# Antibody mutations against an actinomycete thioredoxin

The surface this antibody Fv covers on thioredoxin from Actinomycetes consists of a strand, a neighboring helix near the C-terminus, and their adjoining loops. All structures and outcomes here come from computational prediction, not measurement.

Target sequence: MRLELYTSAFCGACHAARGAVAEAVGLVPALEASEKDVAFSPDEAEARGIEATPTILLTDDDGTELFRAAGVPTVPQLLTAVARHLPGS

Starting design: VH: QVQLVQSGAEVKKPGASVKVSCKASGYTSNISNTNWVRQAPRQGLEWMGMIRTSNGKTRYAQKFKDRVTMTRDTSTSTVYMELSSLRSEDTAVYYCARQNNEGPDIENELYWGQGTLVTVSS VL: DIVMTQTPLSLSVTPGQPASISCRSSESRYELLLPLMLYWYLHKPGQPPQLLIYLASERASGVPDRFSGSGSGTDFTLKISRVEAEDVGVYYCMQDLAPRWTFGGGTKVEIK

Predicted complex (target, then binder):
């Protein structure tokens, strides 16, 4: 599973979003993170329907989108979305 | 804003099948999950399985895996649950519940249908 | 599969008196995350289940403040500070550890 953070150069909230993602990854060993600047990856941002920055997606290993949040979710909100999709036993 | 409307009550004989529909109106997200839960008389809530709207992937509870099929029709925002080889103990109220996996407010993204009574009698 | 063990199975409560319901999860691998996946529902005949508590302790919109949830690790509690007539029904804890929902066995609350 991966948290994908979409950012831009003029994104006032992106620092806070980056912090929330980093904290969530630190608490869940199986969770990875990546960051993509929408100006540098415009086709990918459009294909994912990214309409604002920051936007955080949770994706599985196949790239299927499991959760999305525009803005800055709390760490508990991110972890709840991750837990909803953790593998069972 | 999201409302789930289920199909009407059904009466079936043992050995038949039933297909219950659950139609969403209002805002819908293609990353939603639809769960099915039933309650038989004098019993607790029982999870039957789920279907993911985006790709149609399903997970079924072990008890139902050989008799349940969940499908979706994205063009009508409708999810279906079909239970085959009906027995009298399948008499229950069947609920759909939809989780939209969008936005940070998880509490506001869970919606329940009104329930569908399925009666199985000889 | 996880098991949600709920106690007691039933309560008969004098109006205005408190009630307490316990729920224990058999899932130990995600102990620090379990509160984030813990819900309390009230189910009344003829109605869909009503969400009372999410995140183990957060009241859902419109739920009176006489309902409170608590817990950590694998052990969780729902409290009703003063039971009223409209609180009659069957209470369920539920854990959303994807992709499955696991309900507790239920606690029937009645007014005596």
């Amino acid at each position: 599973m991966r948290l994908e953070l979409y950012t831009s150069a003029f994104c006032g909230a992106c620092h806070a979003a980056r912090g929330a993602v980093a904290e969530a990854v630190g608490l869940v060993p199986a969770l990875e993170a990546s960051e993509k600047d929408v100006a540098f990856s415009p086709d990918e941002a459009e294909a994912r329907g990214i309409e604002a920055t920051p936007t955080i997606l949770l994706t599985d290993d196949d790239g299927t989108e499991l959760f999305r949040a525009a803005g800055v979710p709390t760490v508990p909100q991110l972890l709840t979305a991750v837990a909803r999709h953790l593998p069972g036993s | 804003q999201v409302q789930l409307v289920q199909s009407g009550a059904e009466v079936k004989k043992p050995g038949a099948s039933v297909k219950v529909s659950c139609k969403a109106s209002g805002y819908t997200s293609n990353i939603s999950n639809t769960n099915w839960v039933r309650q038989a008389p004098r019993q607790g809530l029982e999870w039957m399985g789920m279907i993911r709207t985006s790709n149609g992937k399903t997970r079924y509870a072990q008890k139902f895996k050989d008799r349940v099929t969940m499908t979706r029709d994205t063009s009508t925002s409708t999810v279906y649950m079909e239970l085959s080889s009906l027995r009298s103990e399948d008499t229950a109220v069947y609920y759909c519940a939809r989780q939209n996996n969008e936005g940070p407010d998880i509490e506001n993204e869970l919606y329940w249908g009104q329930g569908t009574l399925v009666t199985v009698s000889s | 599969d996880i098991v949600m063990t709920q106690t007691p199975l039933s309560l008969s409560v004098t109006p205005g008196q408190p009630a307490s319901i316990s729920c224990r999860s058999s899932e130990s691998r995600y102990e620090l995350l379990l509160p984030l996946m813990l819900y309390w529902y009230l189910h009344k005949p003829g109605q869909p289940p009503q969400l009372l508590i999410y995140l183990a302790s957060e009241r859902a919109s419109g739920v009176p403040d006489r309902f409170s949830g608590s817990g950590s690790g694998t052990d969780f509690t729902l409290k009703i500070s003063r039971v009223e007539a409209e609180d009659v029904g069957v209470y369920y804890c539920m854990q959303d550890l994807a992709p499955r929902w696991t309900f507790g066995g239920g606690t029937k609350v009645e007014i005596k």

Antibody residues carry H: or L: for the heavy or light chain, and target residues have no prefix. Numbering is sequential along each chain. Each candidate is made from, and compared with, the reference, meaning the best design so far.

## H:N101Y/L:Y30V

What happens with tyrosine in CDR-H3 and valine in CDR-L1?

The pair is expected to reduce affinity. In the reference, H:N101 rests against F67 and hydrogen-bonds to R84 and the R68 backbone, while L:Y30 touches L86. The candidate cannot be placed reliably on the target, and neither mutation can be blamed alone.

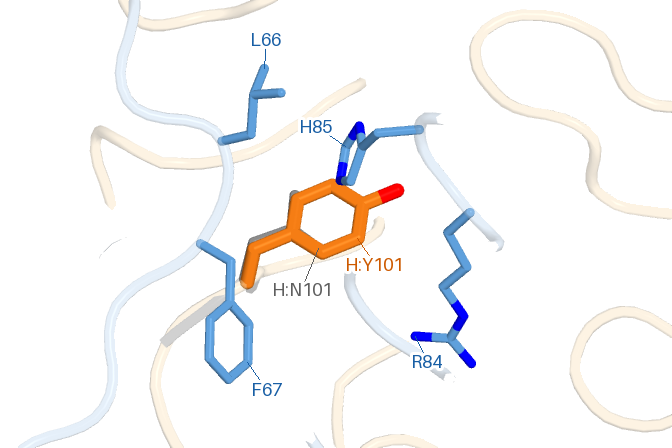
H:N101Y near L66, F67, R84 and H85, with the old side chain gray, the new one orange and target residues blue. Here and below, any dashes link polar atoms that lie close in one sampled model; the text counts only contacts that most of the models share.

## H:Q99D/L:L36Q

How does the helix take to an aspartate and a glutamine?

Lower affinity is expected. H:Q99 lies against R84, and L:L36 covers P76, L79 and T80. A polar glutamine may suit that largely nonpolar patch poorly, but the new binding geometry is uncertain and the aspartate could also be responsible.

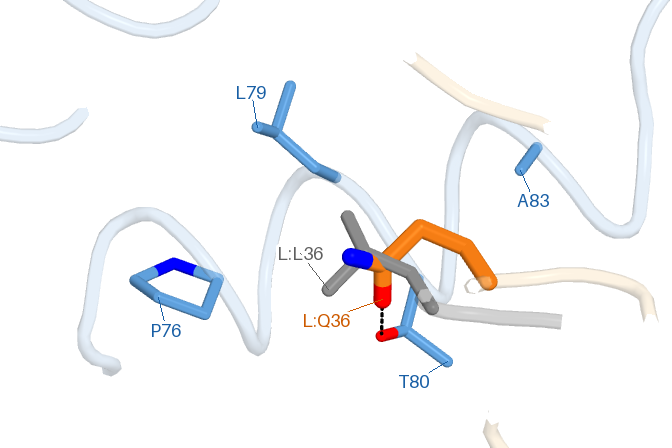
L:L36Q beside P76, L79, T80 and A83.

## H:N101Y/H:I106L

What if the same tyrosine comes with a leucine in CDR-H3?

This too is expected to reduce affinity. It alters the residues meeting F67, R84 and T80, and yields no dependable model of the complex. Suspicion falls on H:Y101, shared with the first candidate, though neither candidate isolates it.

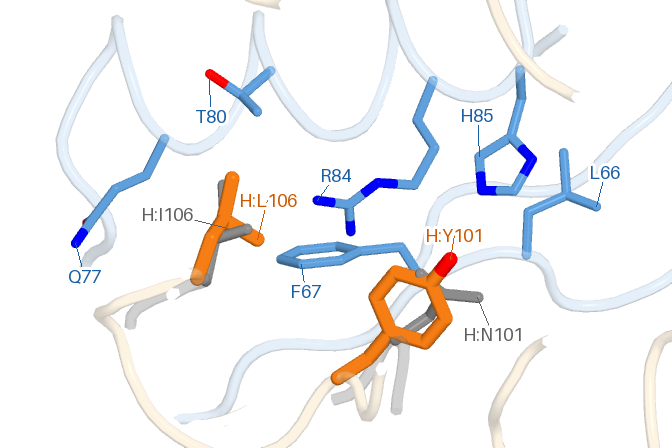
H:N101Y/H:I106L laid onto the reference pose, near F67, T80, R84 and H85.

## H:N33Y

Does an aromatic ring suit this CDR-H1 position?

It is expected to reduce affinity. H:N33 only grazes H85, and the tyrosine's placement is unresolved. Crowding is possible, but the contacts do not explain the result.

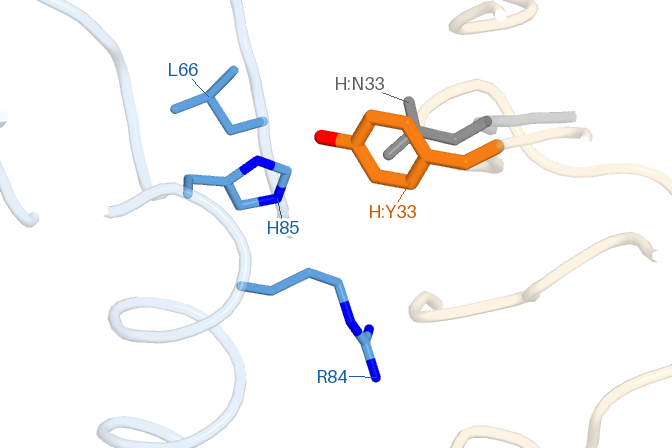
H:N33Y laid onto the reference pose, near L66, R84 and H85.

## H:E102W

What comes of trading glutamate for tryptophan?

Predicted affinity falls. H:E102 lies along R68, where a negative charge plausibly complements the arginine. Tryptophan removes that charge and adds bulk, and no reliable binding arrangement emerges.

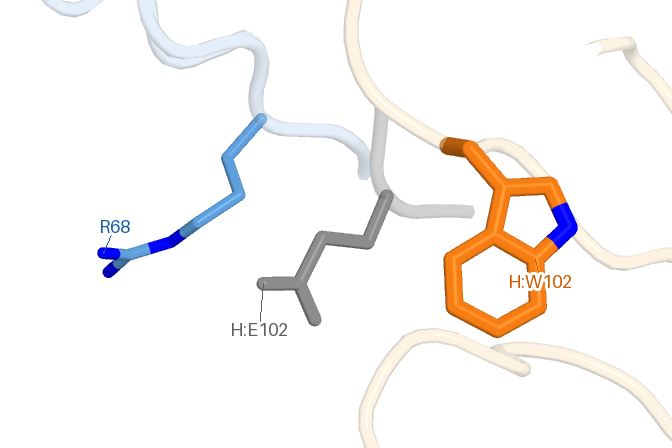
H:E102W laid onto the reference pose, beside R68.

## H:G103P/L:Y30K

How do proline and lysine fare together?

They are expected to reduce affinity. H:G103 makes a backbone hydrogen bond with R68, and L:Y30 leans on L86. Proline restricts the backbone and lacks an amide hydrogen, so it may disturb the pairing, although the uncertain complex cannot separate this from the lysine's effect.

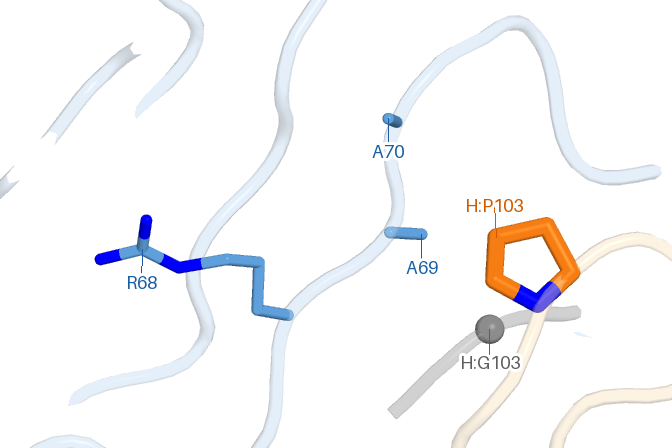
H:G103P beside R68, A69 and A70.

## L:A98I

What does a branched side chain do here in CDR-L3?

A reduction in affinity is expected. H:A98 touches H85 and bonds to R84 backbone to backbone. Isoleucine may be too bulky for so close an approach, though there is no trustworthy structure to confirm it.

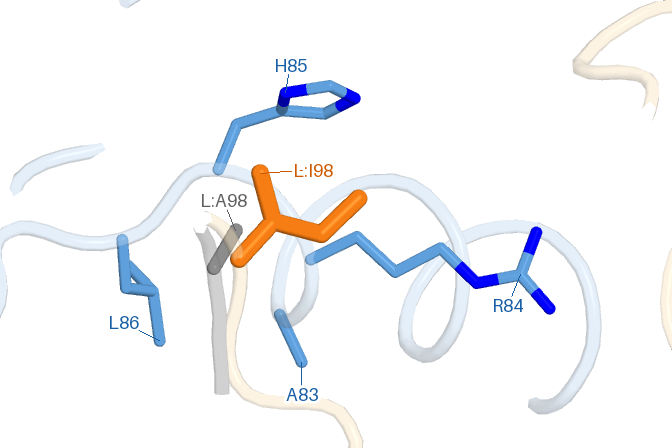
L:A98I near A83, R84, H85 and L86.

## H:P104F

What follows when phenylalanine replaces the CDR-H3 proline?

This mutation is expected to enhance affinity greatly, and the candidate becomes the reference. Proline touches P73 and Q77, with a backbone hydrogen bond to Q77. Phenylalanine gives up that bond but keeps both neighbors and reaches F67, A69 and L78, apparently filling a hydrophobic hollow between strand and helix. Elsewhere, L:L55 now meets T80 and L:L97 meets L86.

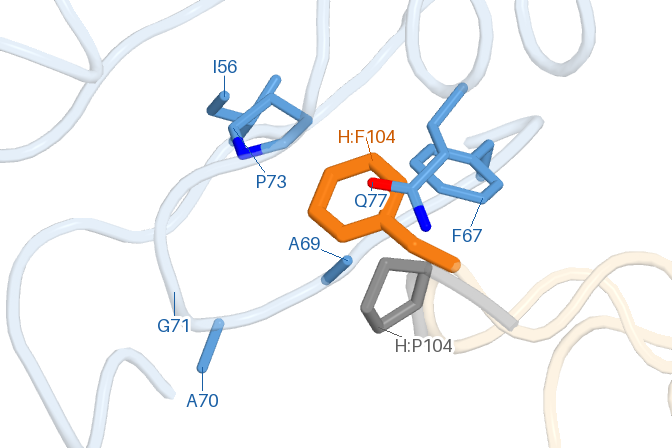
H:P104F among I56, F67, A69, P73 and Q77.

## H:I31Y

How does tyrosine compare with isoleucine against the strand?

It is expected to reduce affinity sharply. H:I31 sits against E65, F67 and R68. Tyrosine adds hydrogen bonds to E65 and R68 but loses F67, suggesting that bonds to charged residues, made in competition with water, do not repay the lost nonpolar fit.

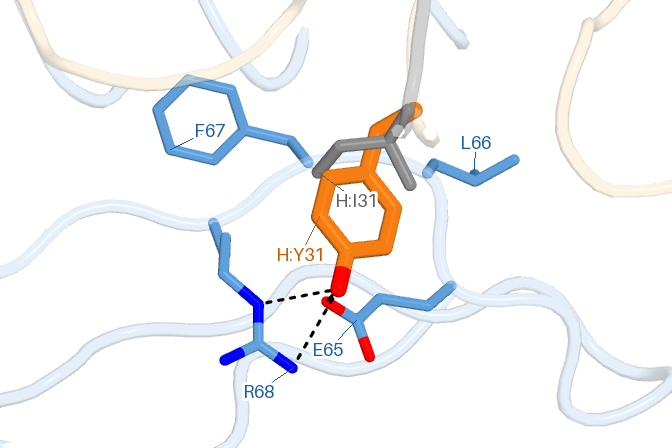
H:I31Y beside E65, L66, F67 and R68.

## H:K57S

Does shortening this CDR-H2 lysine matter?

Expected affinity is about the same, so the reference stands. Although H:K57 forms a salt bridge with D62 in the starting design, it has no stable contact in the current reference, and serine makes none either.

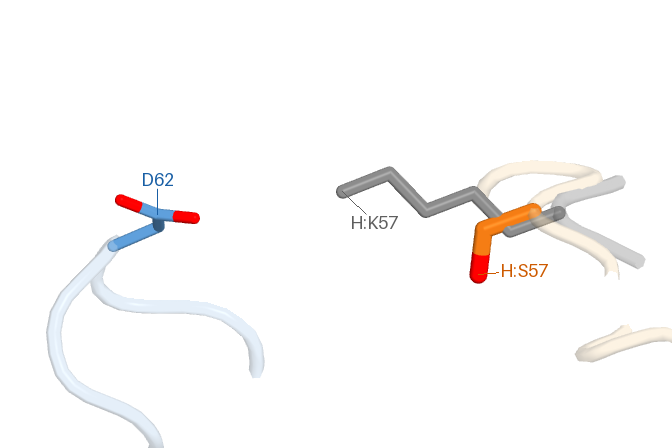
H:K57S near D62.

## H:N101F

What does phenylalanine do in place of this asparagine?

It is expected to enhance affinity, and is carried forward. The F67 contact and R68 backbone bond persist, and the ring also lies against R84 and H85. Meanwhile, H:I31 shifts from F67 to L66, and L:D96 goes from a salt bridge with R84 to simple contact.

Broader packing probably explains the gain. The earlier tyrosine candidates differ in their hydroxyl, their partner mutations and their lack of H:F104, any of which could account for the contrast.

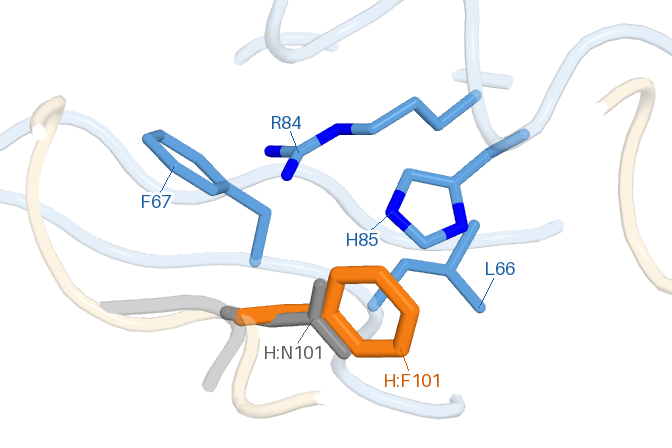
H:N101F among L66, F67, R84 and H85.

## H:E109D

Does the length of this acidic side chain count?

The mutation is expected to leave affinity essentially unchanged, and is not kept. Both acids form a salt bridge with R84. With aspartate, R84 also gains contact with H:I106, a hydrogen bond with L:Y39 and a salt bridge with L:D96, without evident net benefit.

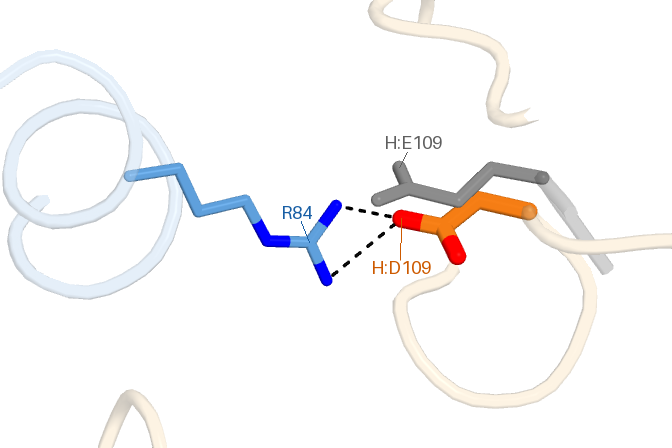
H:E109D beside R84.

## H:F104N/L:L36T

What is the effect of two smaller, polar side chains?

A large reduction in affinity is expected. H:F104 spans F67, A69, P73 and Q77, while L:L36 covers L79 and T80. The candidate has no convincing placement, plausibly because it sheds hydrophobic surface at both sites, but each mutation's share is unknown.

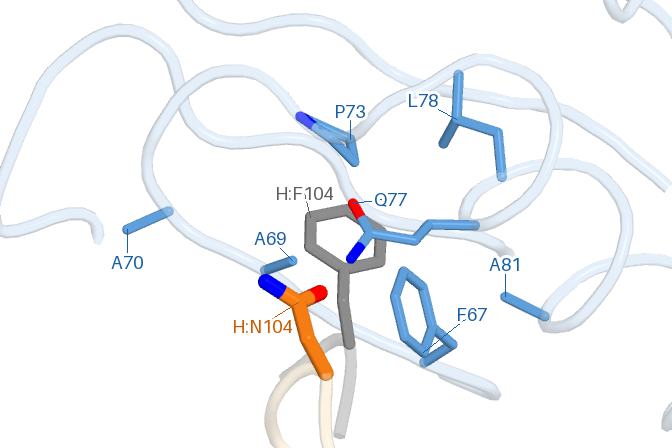
H:F104N among F67, A69, P73 and Q77.

## L:M37V/L:P99S

How do valine and serine fare in the light chain?

Together they are expected to enhance affinity, and both join the reference. L:M37 presses on A83, whereas valine only brushes T80, A83 and R84. L:P99 has no lasting contact, but serine bonds to the R84 backbone through both its own backbone and its hydroxyl, acting as a donor where proline cannot.

L:L33 gains contact with L79 and A83, and L:L36 with P76, while H:R52 lets go of E65 and L66, and L:R29 of P87. The serine bonds are an attractive explanation, but neither mutation is tested alone.

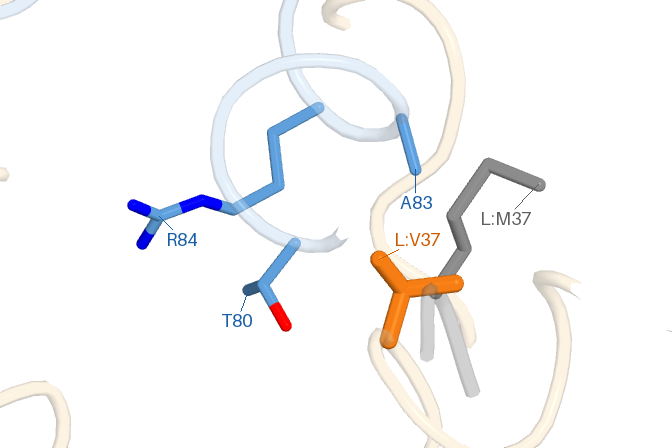
L:M37V beside T80, A83 and R84.

## H:R59I

What if isoleucine replaces this CDR-H2 arginine?

Little change in affinity is expected, and the reference is retained. Arginine only skims L86 and G88, and isoleucine finds no steady partner. H:R52 picks up T64 while the salt bridge between H:K57 and D62 disappears, again suggesting that this bridge is dispensable.

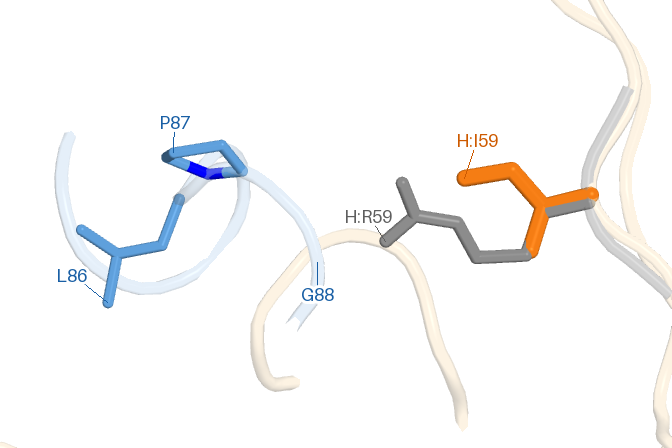
H:R59I near L86, P87 and G88.

## H:N101F/H:P104F/L:M37V/L:P99S

The best design overall carries these four mutations, which together are expected to enhance affinity greatly over the start.

Final design: VH: QVQLVQSGAEVKKPGASVKVSCKASGYTSNISNTNWVRQAPRQGLEWMGMIRTSNGKTRYAQKFKDRVTMTRDTSTSTVYMELSSLRSEDTAVYYCARQNFEGFDIENELYWGQGTLVTVSS VL: DIVMTQTPLSLSVTPGQPASISCRSSESRYELLLPLVLYWYLHKPGQPPQLLIYLASERASGVPDRFSGSGSGTDFTLKISRVEAEDVGVYYCMQDLASRWTFGGGTKVEIK

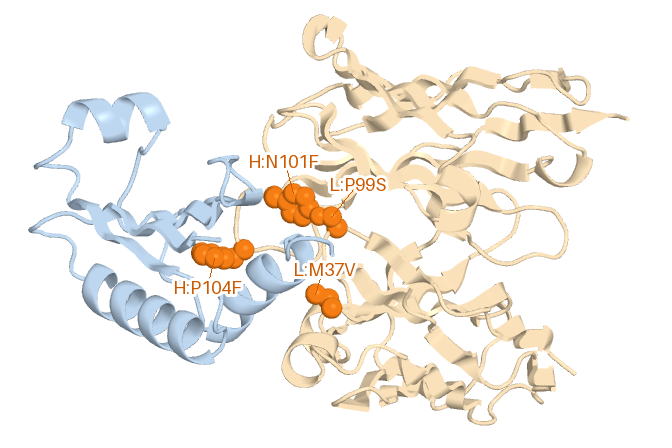
The final complex, with the target pale blue, the binder pale orange and side chains that differ from the start as orange spheres.

What does this target want from a binder?

The predictions favor hydrophobic rings bridging strand and helix: above all phenylalanine at H:104, against F67, A69, P73 and Q77, and then at H:101, against F67, R84 and H85. They also favor keeping aliphatic side chains at H:31 and L:36, glutamate at H:102 beside R68, and either acid at H:109 beside R84. Small residues at H:103, L:98 and L:99 make the close backbone bonds, although the evidence for H:103, L:99 and L:36 comes only from paired mutations.

The predictions disfavor added bulk at H:31, H:33, H:102 and L:98, and polar replacements at the hydrophobic contacts. H:57 and H:59 appear to matter little.